Scientist: What is the starting design, and how does it sit on its target?

Colleague: It is an antibody Fv against holo-[acyl-carrier-protein] synthase from an Acidimicrobiaceae bacterium. Every structure and outcome here is a computational prediction, and none comes from an assay.

Scientist: Here is the target: MSTRSSILFKVVSIRTGIDILEVHRMRESILRTPNLRERLFFESEISFAYARANPYGALAARFCAKEAAMKALGKGMRGARFREIEVIRLPTGEPTLRFFGGAKETFLELGVVSLSVSMSHSETIASALCAFVIDEEVTPRS

And the starting design, numbered sequentially along each chain: VH: QVQLQESGPGLVAPSQSLSITCTVSGFSLTISDVNWVRQPPGKGLEWLGMISNSGKTYYNSALKSRLSISKDNSKSQVFLKMNSLHTDDTARYYCARAVFLVIKYWGQGTTVTVSS VL: DIVLTQSPASLSASVGETVTITCRASGNVDGFLAWYQQKQGKSPQLLVYYADSLADGVPSRFSGSGSGTQYSLKINSLQPDDFGSYYCQHSYGLWTFGGGTKLEIK

A model of the two together, with the target as the first chain:
């Protein structure tokens, strides 16, 4: 018998986001709009992308990763919020995310215990998936 | 409530092997990484290694040849083994739960003395 | 492997003072840096994570800052309960702790 309905249960939940973008749209947008690249991406992300054979594929993939993360956070933000999420490549080669500002506040409030991000691109399409594993407390049905 | 508890041999002779068991509760080993950290008497903290939620292991590069970390998810246990002990391996040994790249929960630690 | 150099190694200060402990990394750790407090005879406890986020229950007189290779822990209005040892730790790649700072209250 639970005592007084004050017993808390730990529940694991998963929040996800996915995004897809045509690589040519990334290239066209960056070429058309002055400083868009710097408004969307950190210097680390730009440097990584331009060291690749397909820089716009790498940038599009990172755009998708940020959008996927925003969806997993539960935010439908545009533009300026892209600089609140940075795609980091660990020395192991694994991608991860670093958060700033409002995105960081939301991430911390969710109580994420594990984060996975995966990115891929071809010559024409980029995509990314973001998943958060969360420990939640659930009040039992009393 | 998250808890970690270390159980080890207390006293071990030099050149022998050390085995410590970390028993966890309040979380599943399938969702969190567990780290091993030691602290020699009067000295600082030294990261030994970890086992990830998926079972992948990472080790302090200076100790890698002597360390082995494993786990049994169904028993909620993580195991540390260290071979070829020296007297300077005398320390308090902790297991600790990491939550997305941060050690957040620590066991109380168990003291291991390496002495002839 | 990234090495963390903490300074000072020891520090004496009076109640009410503000102290700053620094942690320098031999390579960029991208803000994946935490601070721990360890009181005599106790396990370490998390104070700050992701460079500048306070752990639950930590008083606001503690603050973390820094980026890249340079990080700091600041304690405003030092209280008697703050004495003990402080460690920085990074989680970028293989994990490492700084050498520690022992804070003694005069």
């Amino acid at each position: 018998m639970s005592t007084r309905s004050s017993i808390l249960f730990k529940v694991v939940s998963i929040r996800t986001g996915i995004d897809i973008l045509e690589v040519h749209r990334m290239r066209e947008s960056i070429l058309r709009t002055p400083n868009l690249r710097e408004r969307l991406f950190f210097e680390s992300e730009i440097s990584f992308a331009y060291a690749r054979a397909n820089p716009y594929g790498a940038l599009a993939a990172r755009f998708c990763a940020k959008e996927a993360a925003m969806k997993a956070l539960g935010k439908g933000m545009r533009g300026a919020r892209f600089r609140e999420i940075e795609v980091i490549r660990l020395p192991t080669g694994e991608p991860t995310l670093r958060f700033f500002g409002g995105a960081k506040e939301t991430f911390l409030e969710l109580g994420v215990v594990s984060l996975s991000v995966s990115m891929s691109h071809s010559e024409t399409i980029a995509s990314a998936l973001c998943a958060f594993v969360i420990d939640e407390e659930v009040t039992p049905r009393s | 409530q998250v808890q970690l508890q270390e159980s080890g041999p207390g006293l071990v002779a030099p050149s022998q092997s050390l085995s410590i068991t970390c028993t966890v509760s309040g979380f599943s080993l399938t969702i969190s990484d567990v780290n091993w950290v030691r602290q020699p008497p009067g000295k600082g903290l030294e990261w030994l290694g970890m086992i990830s939620n998926s079972g992948k292991t990472y080790y302090n590069s200076a100790l890698k040849s002597r360390l082995s970390i494993s786990k049994d998810n169904s028993k909620s246990q993580v195991f540390l083994k260290m071979n070829s002990l020296h007297t300077d391996d005398t320390a308090r040994y902790y297991c600790a739960r990491a939550v997305f790249l941060v050690i957040k929960y620590w066991g109380q630690g168990t003291t291991v003395t390496v002495s002839s | 492997d990234i090495v963390l150099t903490q300074s000072p190694a020891s520090l004496s200060a009076s109640v009410g003072e503000t102290v700053t402990i620094t942690c320098r990394a031999s390579g960029n750790v991208d803000g994946f840096l935490a601070w721990y407090q360890q009181k005599q005879g106790k396990s370490p406890q998390l104070l700050v994570y992701y460079a500048d986020s306070l752990a639950d229950g930590v008083p606001s007189r503690f603050s973390g800052s820094g980026s890249g290779t340079q990080y700091s822990l600041k304690i405003n209005s030092l209280q008697p309960d703050d004495f003990g040892s402080y460690y920085c730790q990074h989680s970028y790649g293989l994990w490492t702790f700084g050498g520690g700072t022992k804070l003694e209250i005069k």

Colleague: Heavy F100 in CDR-H3 packs against target F107 and L115 and makes a backbone-to-backbone hydrogen bond with V113. Heavy I31 lies on target V12, V113, V133 and D135, and heavy R97 forms a salt bridge with D135. Light CDR-L2 meets the target helix bearing K104 and L108, while CDR-L1 and CDR-L3 cover I88 through P91. Each trial is compared with the best design so far, the incumbent.

Scientist: Tell me plainly whether heavy F100V with light Y50F/S53R helps or harms binding.

Colleague: It harms predicted binding badly, and no reliable pose emerges. Valine removes the heavy-chain ring lying on target F107 and L115, while arginine puts positive charge where light S53 hydrogen-bonded to K104. Light Y50 also loses its hydroxyl, and I can't separate the three effects.

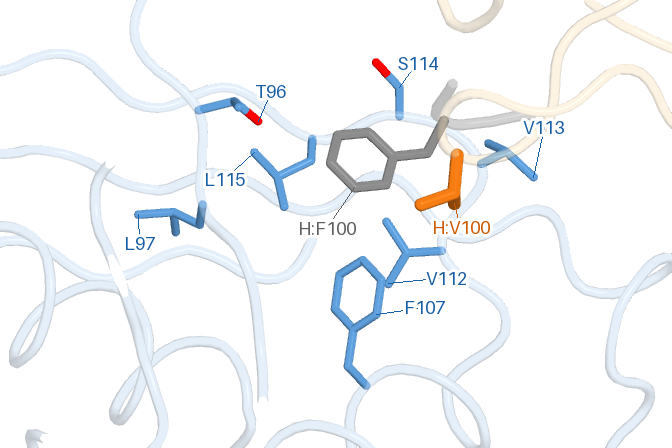
Heavy F100V near target F107, V113 and L115, with the old side chain gray, the new one orange and target residues blue. Here and below, any dashes link polar atoms that lie close in one sampled model; the description keeps to bonds found in a majority of the models.

Scientist: Is binding preserved, improved or reduced following light Y92W?

Colleague: Greatly reduced in the prediction, with no dependable pose. This CDR-L3 tyrosine packs on target L90 and P91 and hydrogen-bonds to the R89 backbone. Tryptophan is bulkier and lacks the hydroxyl, so it probably fits poorly.

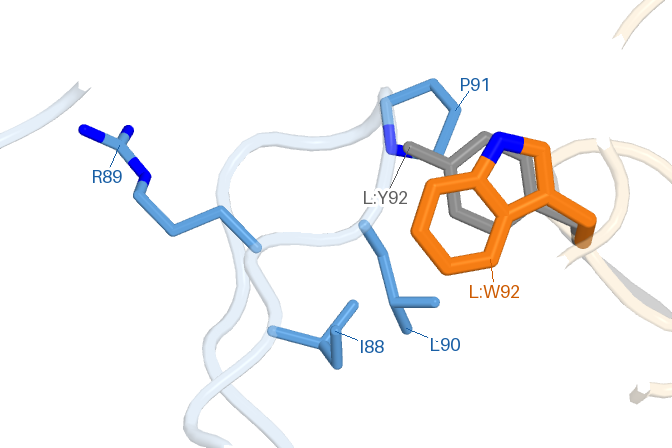
Light Y92W beside target R89, L90 and P91.

Scientist: What happens if we go with heavy G26W and light G31I/Y92I?

Colleague: Predicted binding gets much weaker, and the pose is uncertain. Heavy G26 only grazes target K10, and light G31 grazes R98. Replacing those glycines may strain their loops, while isoleucine removes light Y92's ring and hydroxyl.

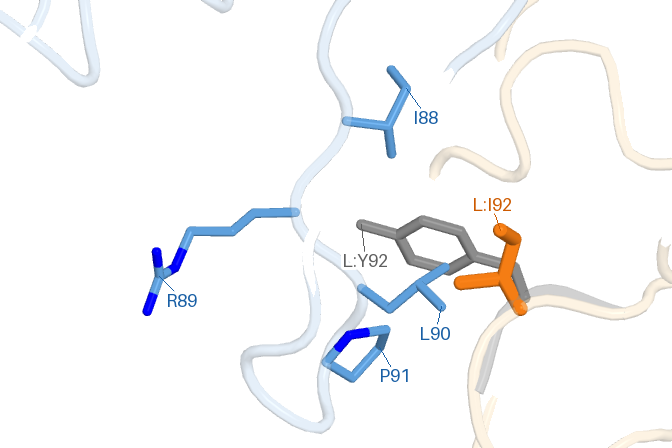
Light Y92I, laid onto the earlier design's pose, beside target R89, L90 and P91.

Scientist: True or false: light S53T strengthens binding.

Colleague: True, predicted binding improves, and this becomes the incumbent. Threonine keeps the hydrogen bond to target K104 and adds packing on L108, plausibly through its extra methyl. Elsewhere, heavy N53 gains a hydrogen bond to target S114.

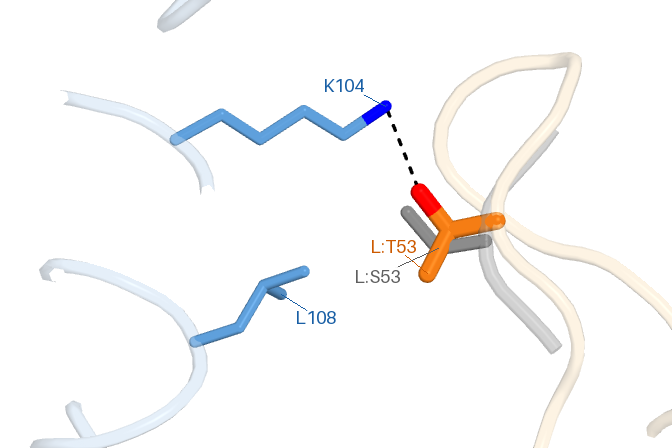
Light S53T beside target K104 and L108.

Scientist: Briefly: heavy V99G/Y105F with light G93F, and binding?

Colleague: Severely impaired, by prediction, with no trustworthy pose. Glycine removes the side chain that heavy V99 rests on target V113. Heavy Y105 only brushes target E137, and light G93 brushes L90 and P91, where a new ring might be crowded.

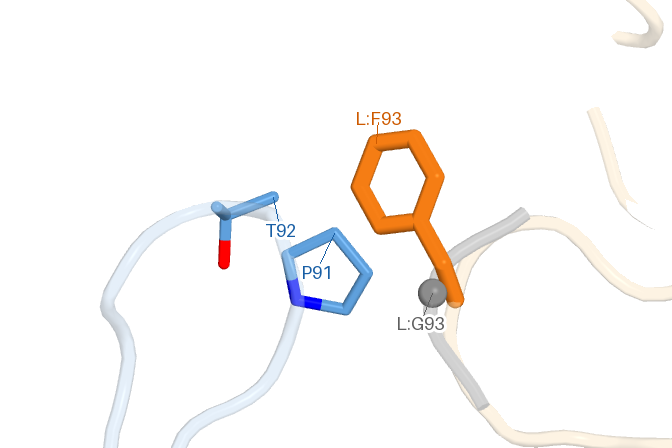
Light G93F near target P91 and T92.

Scientist: Does light D30R help or harm?

Colleague: It helps predicted binding and is carried forward. This CDR-L1 aspartate sits close to target E86, another negative charge. Arginine replaces that likely repulsion with a salt bridge and hydrogen-bonds to target S44, keeping the I88 packing and the backbone hydrogen bond to R98.

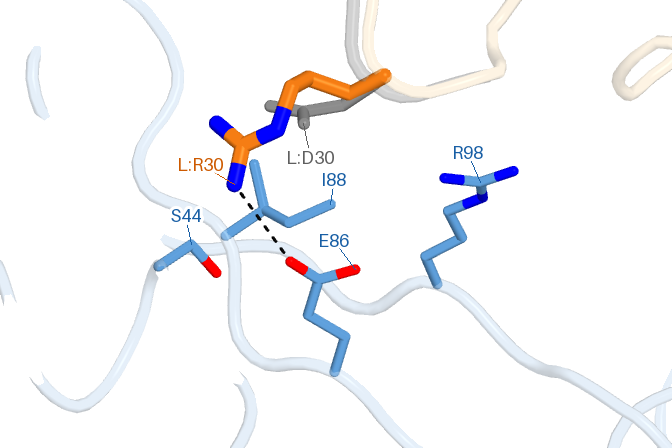
Light D30R among target S44, E86, I88 and R98.

Scientist: Is binding preserved, improved or reduced with heavy F27L/R97I and light T53E?

Colleague: Sharply reduced in the model, which finds no convincing pose. Isoleucine cannot make heavy R97's salt bridge to target D135. Heavy F27, at the edge of D135, and light T53, against K104 and L108, change too, so the cause is unresolved.

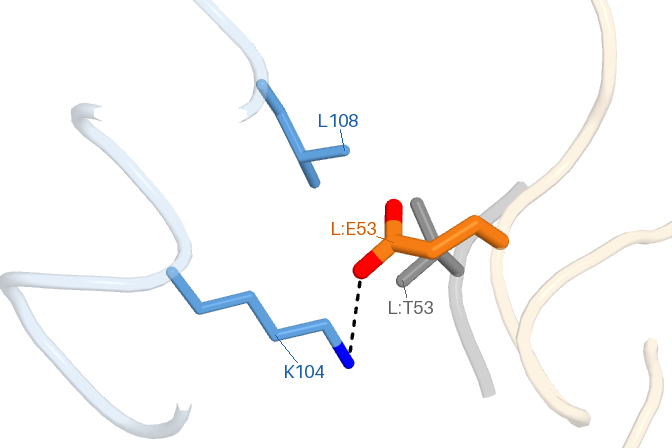
Light T53E beside target K104 and L108.

Scientist: What happens with light T53D alone?

Colleague: Predicted binding gets far weaker. Yet aspartate turns the hydrogen bond to target K104 into a salt bridge and still packs on L108, so the contacts don't explain it. Perhaps a second acid beside light D52 is costly.

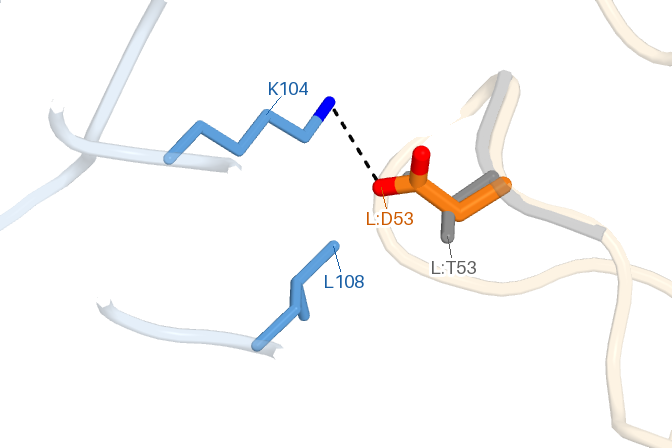
Light T53D beside target K104 and L108.

Scientist: True or false: heavy I31V/Y58F with light D52S strengthens binding.

Colleague: False; computed binding falls steeply, and no pose is reliable. Each swap trims something. Heavy I31 shortens against target V12, V133 and D135, heavy Y58 in CDR-H2 gives up the hydroxyl that can bond to E94, and light D52 loses the charge that pairs with K104.

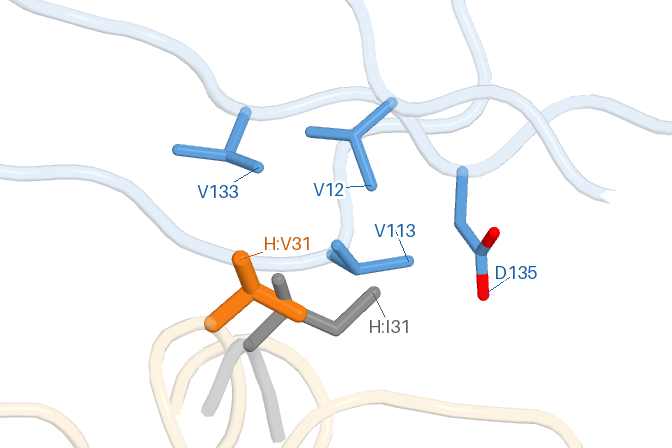
Heavy I31V near target V12, V113, V133 and D135.

Scientist: Briefly: heavy V99Q with light R30T/Y92F?

Colleague: It impairs predicted binding. Heavy Q99 trades packing on target V113 for a hydrogen bond to the V112 backbone. Light T30 keeps only its backbone bond to R98, losing S44, E86 and I88. Light F92 still packs on L90 and P91 but drops the R89 bond. Those losses probably outweigh the gain.

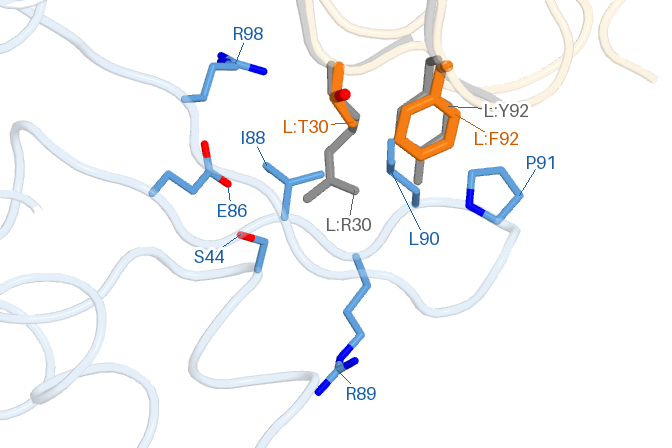
Light R30T/Y92F near target E86, I88, R89, L90, P91 and R98.

Scientist: Tell me plainly whether heavy R97K/F100L with light R30K helps or harms.

Colleague: It harms predicted binding greatly. Both lysines keep the charge but lose the salt bridges, to target D135 and E86, perhaps for want of arginine's reach. Heavy L100 still packs around target F107 and L115 but loses the backbone bond to V113. Heavy I31 also slips off V133 and D135, and light Y50 off L108.

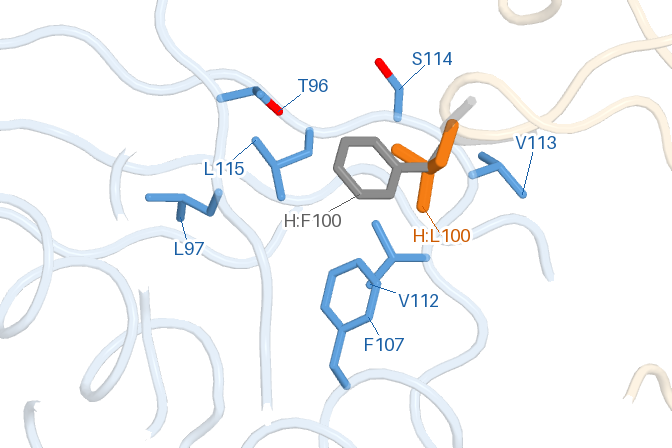
Heavy F100L among target F107, V112, V113, S114 and L115.

Scientist: Is binding preserved, improved or reduced following heavy F100Y?

Colleague: Preserved, as modelled, so the incumbent stays. Tyrosine keeps phenylalanine's contacts and adds hydrogen bonds to target T96 and the L97 backbone. Their benefit may just offset the cost of taking a hydroxyl out of water.

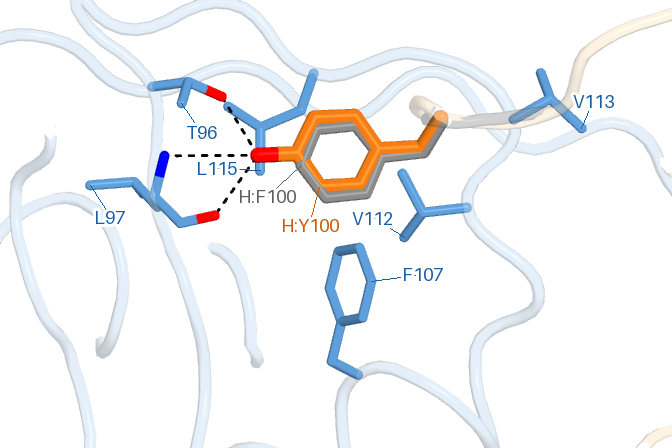
Heavy F100Y among target T96, L97, F107, V113 and L115.

Scientist: What happens if we go with heavy F100R?

Colleague: Binding is predicted to get much weaker. Arginine touches target F107 and bonds to the V112 backbone, but loses the L115 packing and the V113 bond. Light Y50 and T53 also leave L108. This largely hydrophobic site seems to prefer a ring to a flexible, charged chain.

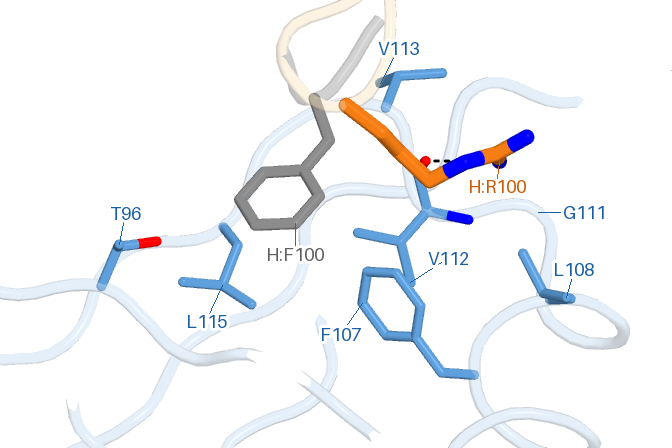
Heavy F100R near target F107, V112, V113 and L115.

Scientist: True or false: heavy F27L on its own strengthens binding.

Colleague: False; predicted binding drops a long way. Either residue only skims target D135, but heavy I31 and R97 both lose their contacts with it. I infer that this CDR-H1 ring holds its neighbors in position.

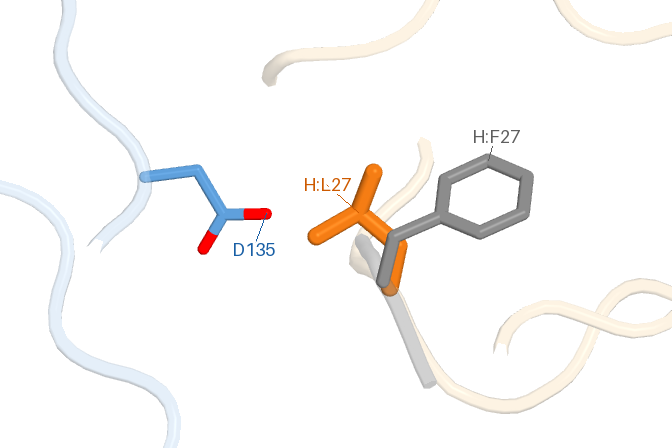
Heavy F27L near target D135.

Scientist: Briefly: heavy L101K with light R30Y/Y49R?

Colleague: It improves predicted binding and becomes the incumbent. Heavy K101 packs on target T96, where leucine had no stable contact. Light Y30 keeps I88 and the R98 backbone bond but gives up S44 and E86. Light R49, in the framework, only brushes L108, where tyrosine packed. Heavy V99 also gains target V138, and light Y92 gains I88. Broader packing may compensate, but no single swap can be credited.

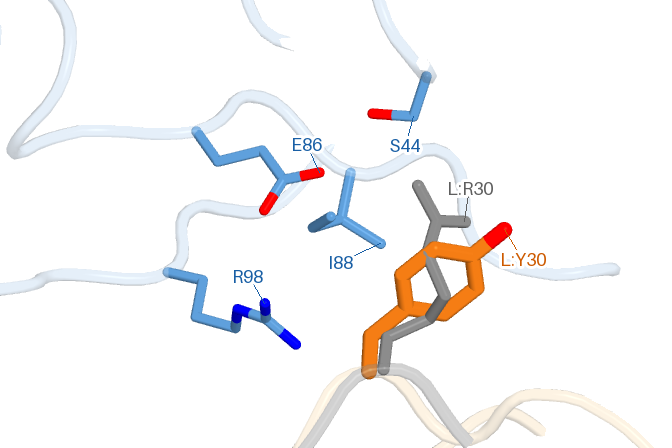
Light R30Y among target S44, E86, I88 and R98.

Scientist: Do heavy S32M/K101N and light F32A help or harm?

Colleague: They harm predicted binding severely, leaving no credible pose. Alanine removes the light-chain ring lying on target I88 and T96, and asparagine shortens heavy K101, which also rests on T96. Methionine adds bulk where heavy S32 grazes V113. Any of these could contribute.

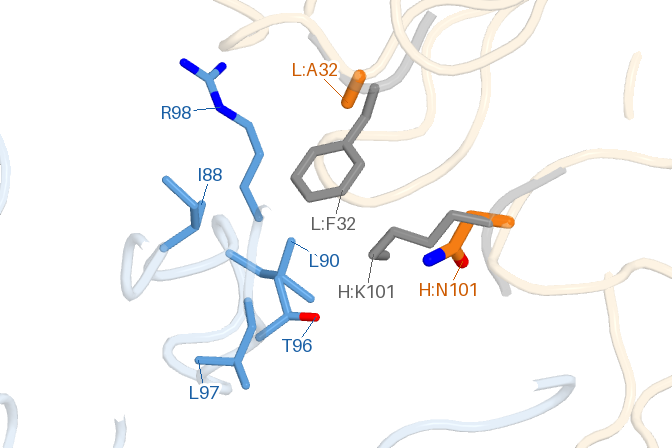
Light F32A and heavy K101N, laid onto the earlier design's pose, near target I88, T96 and R98.

Scientist: Which design comes out best overall?

Colleague: The one with heavy L101K and light D30Y/Y49R/S53T. Its predicted binding is far better than the start's, and its interface is confidently modelled. Its sequence is: VH: QVQLQESGPGLVAPSQSLSITCTVSGFSLTISDVNWVRQPPGKGLEWLGMISNSGKTYYNSALKSRLSISKDNSKSQVFLKMNSLHTDDTARYYCARAVFKVIKYWGQGTTVTVSS VL: DIVLTQSPASLSASVGETVTITCRASGNVYGFLAWYQQKQGKSPQLLVRYADTLADGVPSRFSGSGSGTQYSLKINSLQPDDFGSYYCQHSYGLWTFGGGTKLEIK

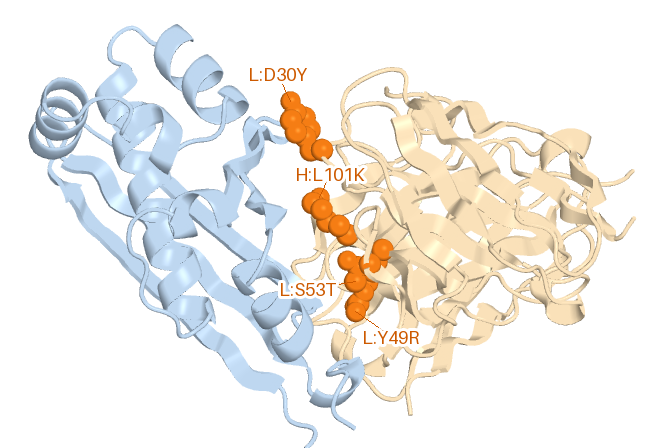
The whole final complex, target pale blue and binder pale orange, with side chains that differ from the start as orange spheres.

Scientist: So what does this target want from a binder?

Colleague: The predictions favor phenylalanine or tyrosine at heavy 100, against target F107 and L115, with the backbone bonded to V113. They favor hydrophobic heavy I31 and V99 beside V113, and heavy R97 paired with D135, apparently supported by heavy F27. The best design also rests heavy K101 on target T96.

On the light chain, they favor Y92 along target I88 to P91, and F32 on I88 and T96. Light 30 does well with arginine or, alongside other swaps, tyrosine. Target K104 suits light D52 plus a small, neutral T53, with Y50 on neighboring L108.

They argue against an acid at light 30 or 53, arginine at heavy 100, tryptophan at light 92 and leucine at heavy 27. Extra hydrogen bonds or salt bridges alone don't ensure better predicted binding.